Researcher: The target is a hemerythrin domain-containing protein from Cyanobacteriota.

Target sequence: MLAAEHRSIEQRIDALEAANHAVEAERRFRELYRILFLHHYGETLVFYPSMREYEQTAVYLETVEEEHSTTMVLLEQMRQLSPVDPTFQARLDELKELIMGHIEEEENEIFAAVRTCMDEQELRQLAQEFKSIQIKTAPKIEARIKDLNP

Starting minibinder: MRKGLTKAELEELKEYLLRKLDYLLFGIDDEGVQLGPPDITPERLAMVKEVVKEYSEVAAAIRKLNQ

Co-folded model of the target and the binder:
């Protein structure tokens, strides 16, 4: 579910940090961009709207929505830079800190709150909608990560 | 309020709102043609947030119809 995507995101951030060559870093950034964009877009369109309907989960929305906005800005800035540019590395450090804090909040606080107010049927429906949105969105992201002229 | 909308009408509105997001985020027009991805400016992000808010209201209404 979402925790598995969080592990994959963490692994891709680490892989990008470890890249030794610009071409390899670009490929790893494209993978990170794809999974992170899809993950946050699915959360934004599917999970966060349902969280707004319950007091137990609505309290987290201002923070997580701001984190998603900042993530989008950082990804956009990084997409326009060479991975060997010091500015790219600075943005990656900011992104990593932001994403790790976001994941920690979701896994340690938000998921528990969701379970207090959403039943199995609602969660199953949300999971289906999340997957559907990601499948529909995946091909659309490719235009954003294509880099013909930096 | 959206009283009186059927599930089918709500699904159509949801799809319309997704097409607006396709345009704002991915540069895909109403006919599905890729126009090239736009820069994500603060103005564009604000427009996205407004569409997402409306989308979330429609999605919630559909879920209530399903129970």

Modeller: All structures and binding effects here are computed, not measured.

Researcher: What does Leu21Met + Ile28Leu + Ile40Met + Tyr55Arg do to the starting design?

Modeller: It is predicted to bind worse. In the starting design, binder Leu21 and Tyr55 rest against the target's Tyr41 and Leu45 respectively, while loop residues Ile28 and Ile40 meet target Lys140, Glu76 and Arg144. The mutant has no reliable placement, so its contacts are unknown. Putting charged arginine beside a leucine is one plausible cost.

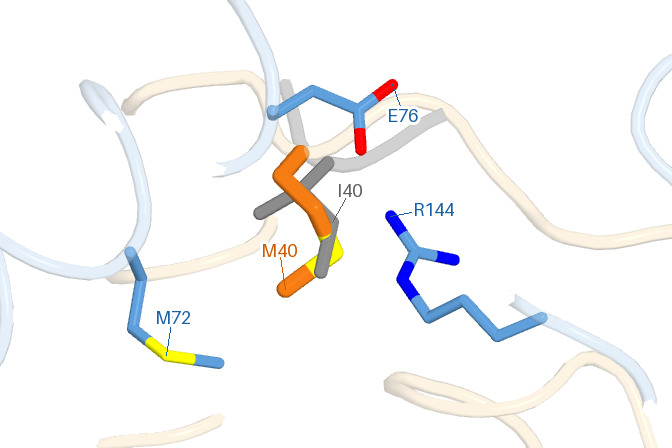
Ile40Met near target Met72, Glu76 and Arg144, with the old side chain gray, the new one orange and target residues blue. Only one of the repeated predictions is pictured each time, with dashes for its possible hydrogen bonds; the description keeps to bonds found in a majority of the models.

Researcher: And Phe26Glu + Pro38Gly + Lys49Thr + Arg63Tyr?

Modeller: Predicted binding is far weaker than for the running best, still the starting design, and the pose is uncertain. Binder Phe26, in the first helix, normally nestles among target Phe37, Thr137, Lys140, Ile141 and Arg144. Glutamate would be a poor substitute for a greasy ring there, and glycine could loosen the loop where binder Pro38 makes a backbone hydrogen bond to Arg144. Neither effect is isolated.

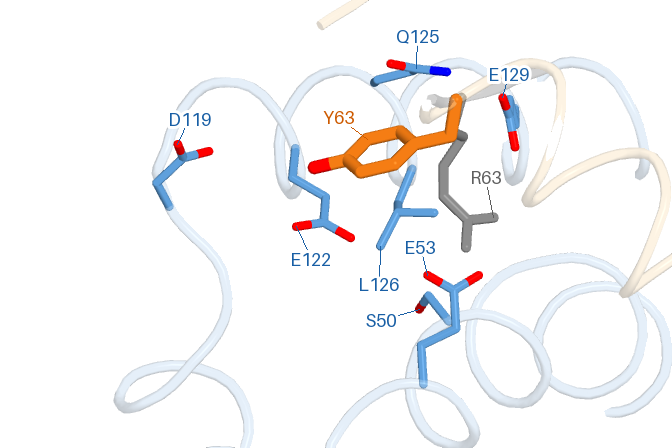
Arg63Tyr overlaid on the earlier design's pose, near target Ser50, Leu126 and Glu129.

Researcher: What about Val52Tyr alone?

Modeller: This mutant is predicted to bind better and becomes the running best. Valine, in the binder's second helix, contacts only target Thr44, whereas tyrosine also reaches target Tyr41 and Leu45. The larger ring probably covers nonpolar surface that valine leaves open. Elsewhere, binder Ile40 gains a backbone hydrogen bond to target Glu76.

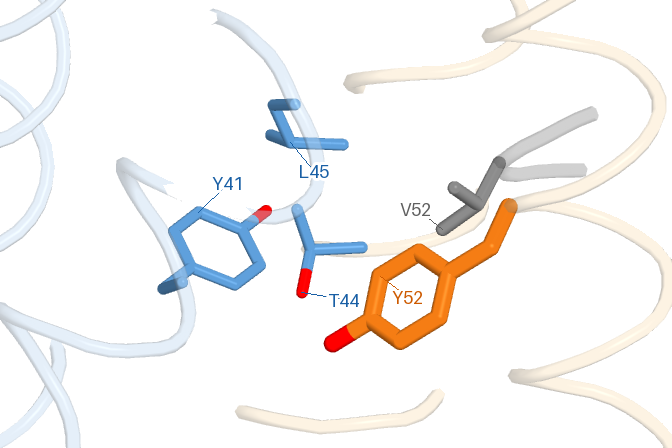
Val52Tyr beside target Tyr41, Thr44 and Leu45.

Researcher: With that tyrosine in place, how does Asp22Asn + Phe26Leu + Arg63Ala fare?

Modeller: It is predicted to bind much more weakly. Neutral asparagine gives up binder Asp22's salt bridge to target Lys140. Leucine at 26 keeps target Phe37, Lys140 and Ile141 but loses Thr137 and Arg144. Alanine lacks binder Arg63's reach and charge, so the salt bridge to target Glu129 goes too. Each change removes something, and the cost may well be shared.

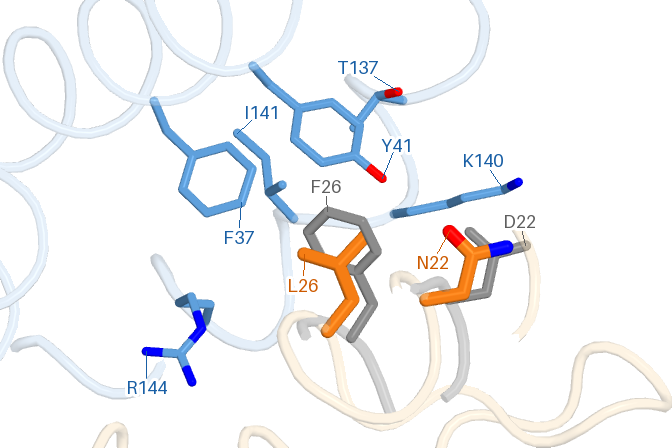
Phe26Leu and Asp22Asn near target Phe37, Tyr41, Lys140 and Ile141.

Researcher: Next is Phe26Gln + Pro38Val + Ile40Met + Tyr52His.

Modeller: Predicted binding is much weaker, with no dependable pose to inspect. Both binder Phe26 and Tyr52 give way to smaller, more polar side chains, which probably cover the target's nonpolar patches less well. The two loop changes could contribute too.

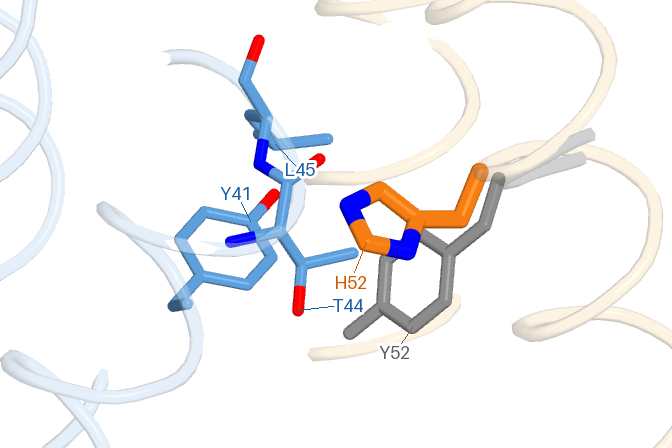
Tyr52His overlaid on the earlier design's pose, beside target Tyr41, Thr44 and Leu45.

Researcher: How about Pro38Leu + Leu45Lys + Lys64Leu?

Modeller: That one is predicted to bind far worse. Binder Leu45 only grazes the target, and lysine there actually adds a hydrogen bond to target Ser69. Leucine at 38 keeps the backbone bond to target Arg144. However, binder Lys64's salt bridge to target Glu53 disappears, and the loop loses its links to target Ala143 and Arg79 and its backbone bond to Glu76. Removing proline may let the loop shift.

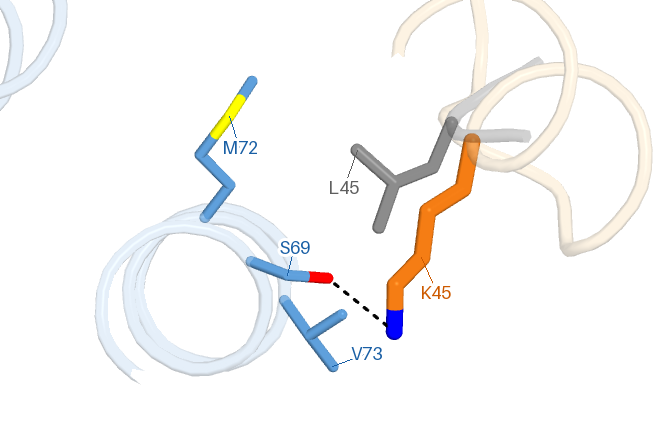
Leu45Lys near target Ser69, Met72 and Val73.

Researcher: What happens with Leu18Phe + Leu21Val + Ile28Phe + Tyr52Arg?

Modeller: Binding is predicted to be far weaker, and the binder cannot be placed with confidence. In the running best, binder Leu21 and Tyr52 both lean on target Tyr41 and Leu45. Shortening one and charging the other could spoil that hydrophobic cluster, though the added phenylalanines might also crowd the interface.

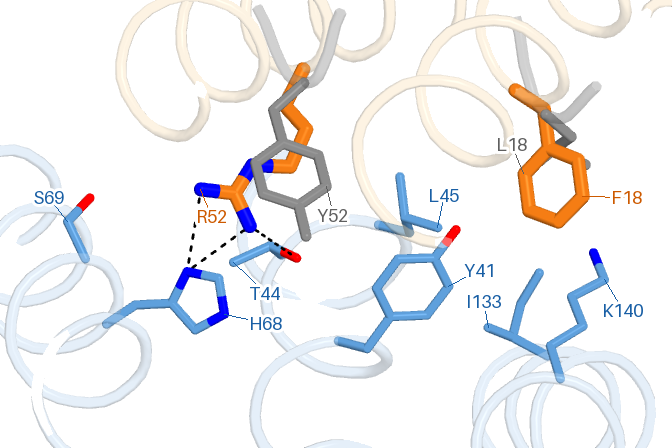
Tyr52Arg and Leu18Phe near target Tyr41, Thr44 and Leu45.

Researcher: And Leu17Phe by itself?

Modeller: Predicted binding is essentially unchanged, so the running best keeps its leucine. Neither side chain at this first-helix position makes a lasting contact with the target, so the extra ring apparently has nothing to engage.

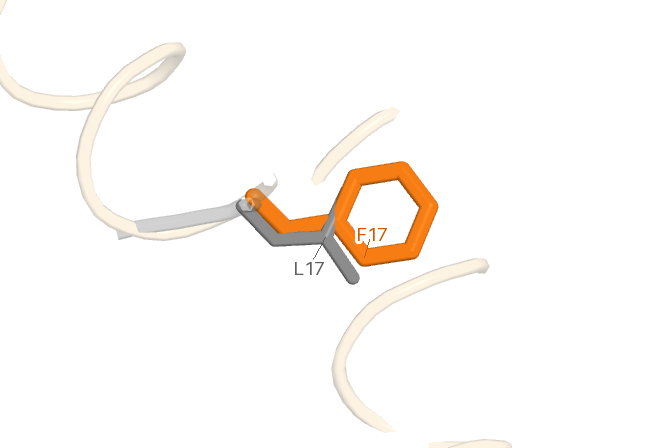
Leu17Phe, with no target residue close enough to be drawn.

Researcher: What does Phe26Trp + Pro37Lys + Lys49Asn give?

Modeller: It is predicted to bind more weakly. Tryptophan keeps most of phenylalanine's neighbours but loses target Arg144. Lysine at 37 trades proline's contacts with target Ala143 and Arg144 for a salt bridge to Asp147, and asparagine at 49 hydrogen-bonds to target Ser69. Binder Asp39 also loses its salt bridge to target Arg79. The new polar contacts may not repay the lost packing.

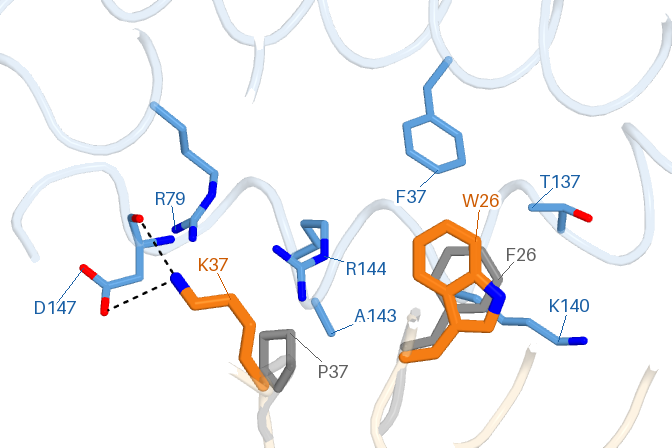
Phe26Trp and Pro37Lys near target Phe37, Lys140, Arg144 and Asp147.

Researcher: Then Ile28Glu + Ile40Glu + Ala59Pro?

Modeller: The mutant is predicted to bind much worse, and its position on the target is unresolved. Glutamate at 40 would put a negative charge beside target Glu76, and glutamate at 28 removes a hydrophobic partner of target Lys140. Proline could also kink the second helix where binder Ala59 meets target Pro49. Any of these might be responsible.

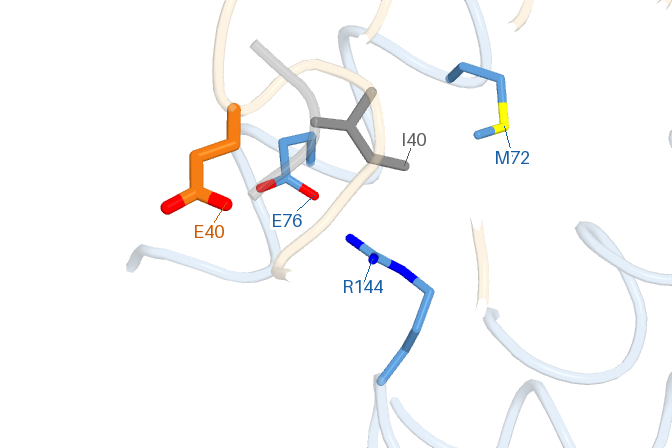
Ile40Glu overlaid on the earlier design's pose, near target Met72, Glu76 and Arg144.

Researcher: How does Pro37Met + Ile40Leu + Ser56Glu + Lys64His compare?

Modeller: It is predicted to bind more tightly, and all four changes enter the running best. Methionine keeps proline's contacts with target Ala143 and Arg144 and extends to Asp147. Leucine stays against target Glu76 and Arg144, without the backbone bond. Glutamate at 56 turns a hydrogen bond with target Arg52 into a salt bridge and touches Tyr48, though it lies near the like-charged target Glu65. Binder Glu57 now pairs with Arg52 too, and binder Lys49 with target Glu66. These gains seem to outweigh histidine giving up the salt bridge to target Glu53, but no single change can be credited.

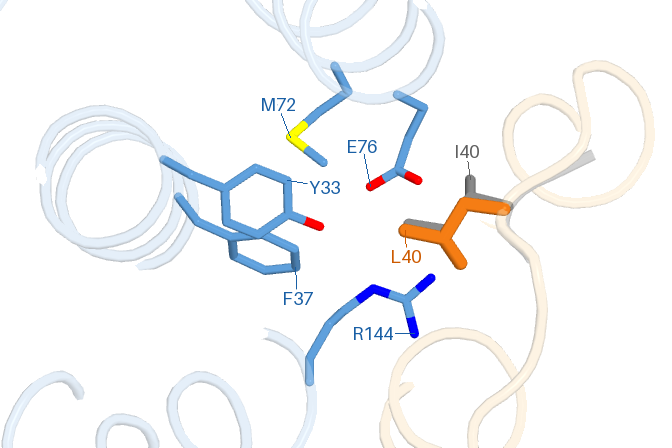
Ile40Leu among target Tyr33, Phe37, Met72, Glu76 and Arg144.

Researcher: From there, what about Asp22Pro + Tyr55Phe + Arg63Lys?

Modeller: Predicted binding is far weaker, and no trustworthy pose emerges. Proline cannot make binder Asp22's salt bridge to target Lys140 and may distort the first helix. That makes it my main suspect, although the milder changes, facing target Leu45 and Pro49, are not cleared.

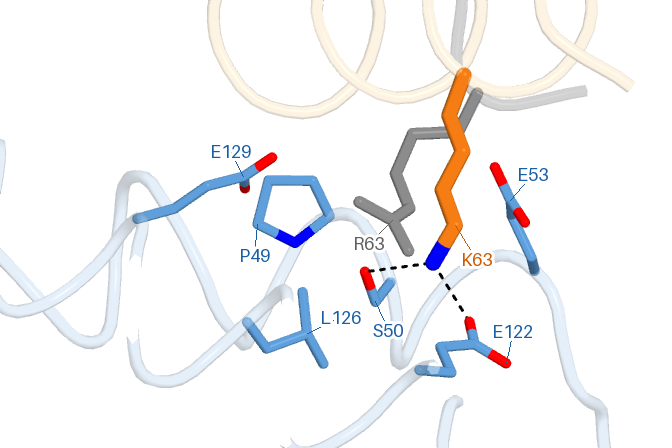
Arg63Lys near target Pro49, Ser50, Glu53 and Glu122.

Researcher: And Phe26Val + Glu57Pro + Arg63Lys?

Modeller: This is predicted to bind worse. Valine touches only target Lys140, abandoning Phe37, Thr137 and Ile141, and proline at 57 loses the salt bridge to target Arg52. Lysine at 63 keeps the pairing with target Glu122 and adds one with Glu53, so the smaller residue at 26 and the proline within a helix look the likelier causes.

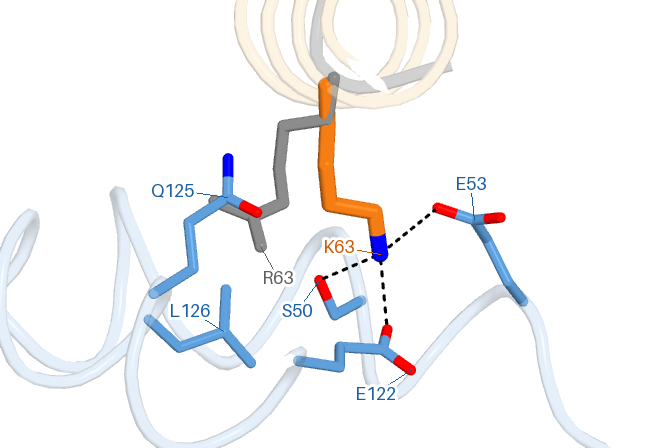
Arg63Lys, with the old binder overlaid on the new pose, near target Ser50, Glu53 and Glu122.

Researcher: What comes of Met37Pro + Leu40Val + Glu56Ser?

Modeller: The mutant is predicted to bind more weakly. Proline at 37 touches the same target residues as methionine, but the shorter valine retains only target Glu76 and loses Arg144. Serine returns to a hydrogen bond with target Arg52, and the salt bridges from binder positions 56 and 57 both vanish. The contacts point to positions 40 and 56 without separating them.

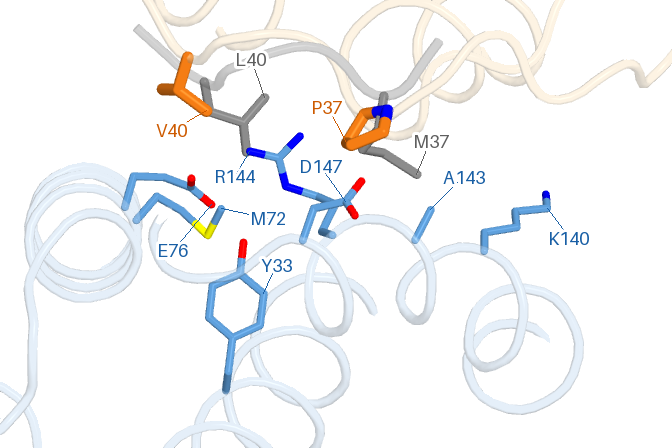
Met37Pro and Leu40Val near target Glu76, Ala143, Arg144 and Asp147.

Researcher: How about Leu40Met + Tyr55Lys + Glu57Gln?

Modeller: It is predicted to bind far worse, with a pose too uncertain to read. Lysine replaces the ring that lies against target Leu45, and glutamine cannot form a salt bridge with target Arg52. This echoes the earlier mutant with a positive charge at 55, but both also carry methionine at 40, so the two effects remain entangled.

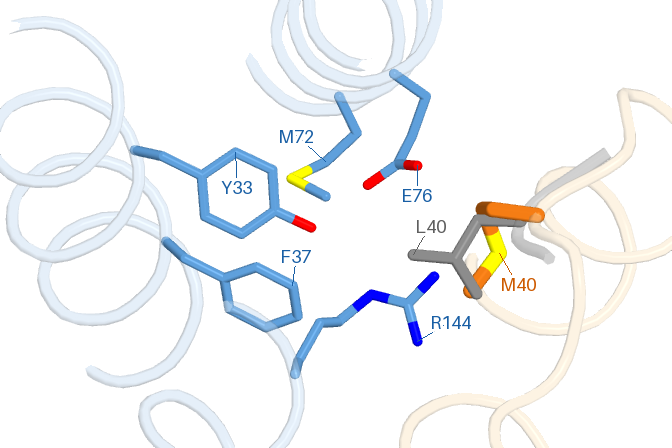
Leu40Met overlaid on the earlier design's pose, near target Met72, Glu76 and Arg144.

Researcher: What does Met1Ser + Met47Lys + Glu57Lys do?

Modeller: Predicted binding is stronger, making this the running best. The contacts do not explain why. Binder positions 1 and 47 stay clear of the target before and after, and lysine at 57 swaps a salt bridge with target Arg52 for a like-charge encounter, while still touching it. An effect within the binder is possible, and that salt bridge appears dispensable.

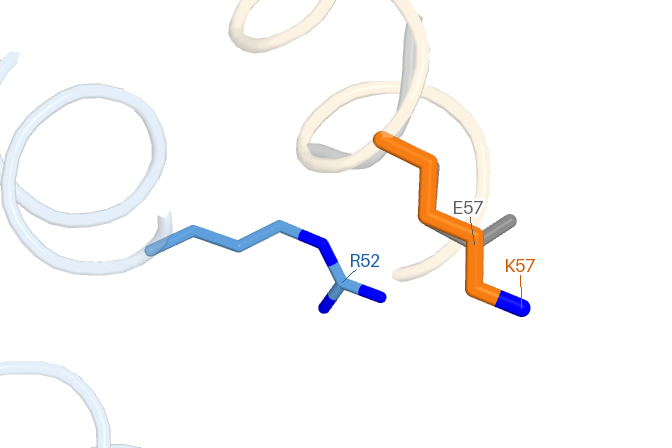
Glu57Lys beside target Arg52.

Researcher: And Pro38Asn + Leu40Ile + Tyr52Phe + Glu56Lys?

Modeller: It is predicted to bind worse, although the contacts look reasonable. Asparagine keeps the backbone bond to target Arg144, and isoleucine regains one to target Glu76. Phenylalanine retains tyrosine's partners and adds target His68, while lysine at 56 pairs with target Glu65 instead of Arg52. Binder Asp39 and Arg44 now sit near like charges, target Glu76 and Arg144 respectively, which may count against it, but the cause is unclear.

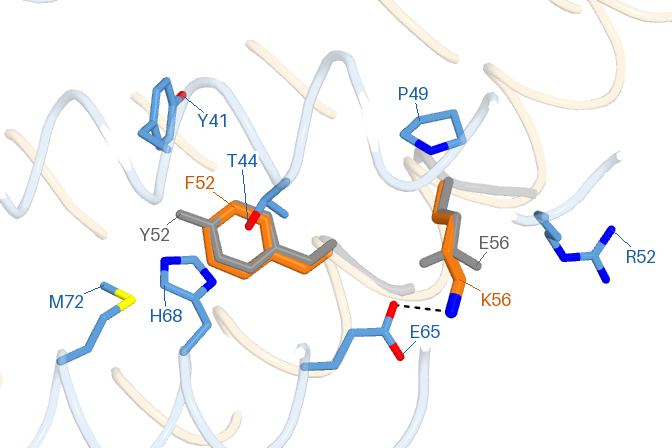
Glu56Lys and Tyr52Phe near target Tyr41, Arg52, Glu65 and His68.

Researcher: Which design is best overall?

Modeller: The one carrying Met1Ser + Pro37Met + Ile40Leu + Met47Lys + Val52Tyr + Ser56Glu + Glu57Lys + Lys64His. It is predicted to bind far better than the start, with a confidently modelled interface.

Final sequence: SRKGLTKAELEELKEYLLRKLDYLLFGIDDEGVQLGMPDLTPERLAKVKEVYKEYEKVAAAIRHLNQ

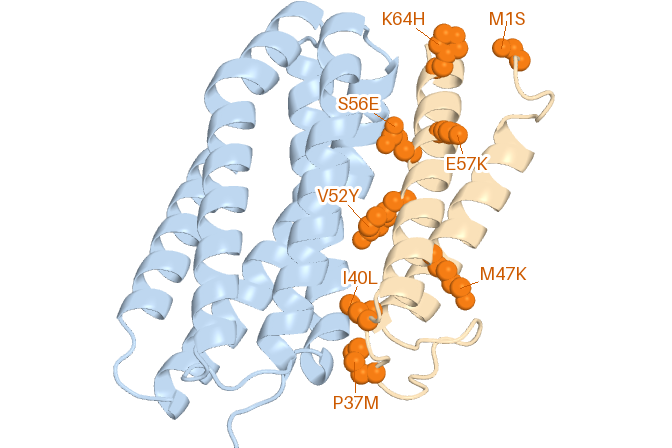
The whole final complex, with the target pale blue, the binder pale orange and side chains that differ from the start as orange spheres.

Researcher: So what does this target want from a binder?

Modeller: The predictions favor hydrophobic coverage of two patches. Binder Phe26 sits among target Phe37, Thr137, Lys140 and Ile141, with Leu25 alongside. Binder Tyr52 covers target Tyr41, Thr44 and Leu45, supported by Tyr55. Tyrosine at 52 is the only gain traced to a single change. Every replacement of Phe26 or Tyr55 comes with weaker predicted binding, though always in company with other changes.

In the binder's loop, they favor nonpolar Met37 and Leu40 against target Arg144, with Pro38 retained as its backbone bonds to that arginine. Around these contacts, the favored design pairs binder Asp22 with target Lys140, Lys49 with Glu66, Glu56 with Arg52, and Arg63 with Glu129.

The predictions argue against shrinking or charging the aromatic positions, introducing proline into either helix, and counting on a new polar contact to make up for lost packing.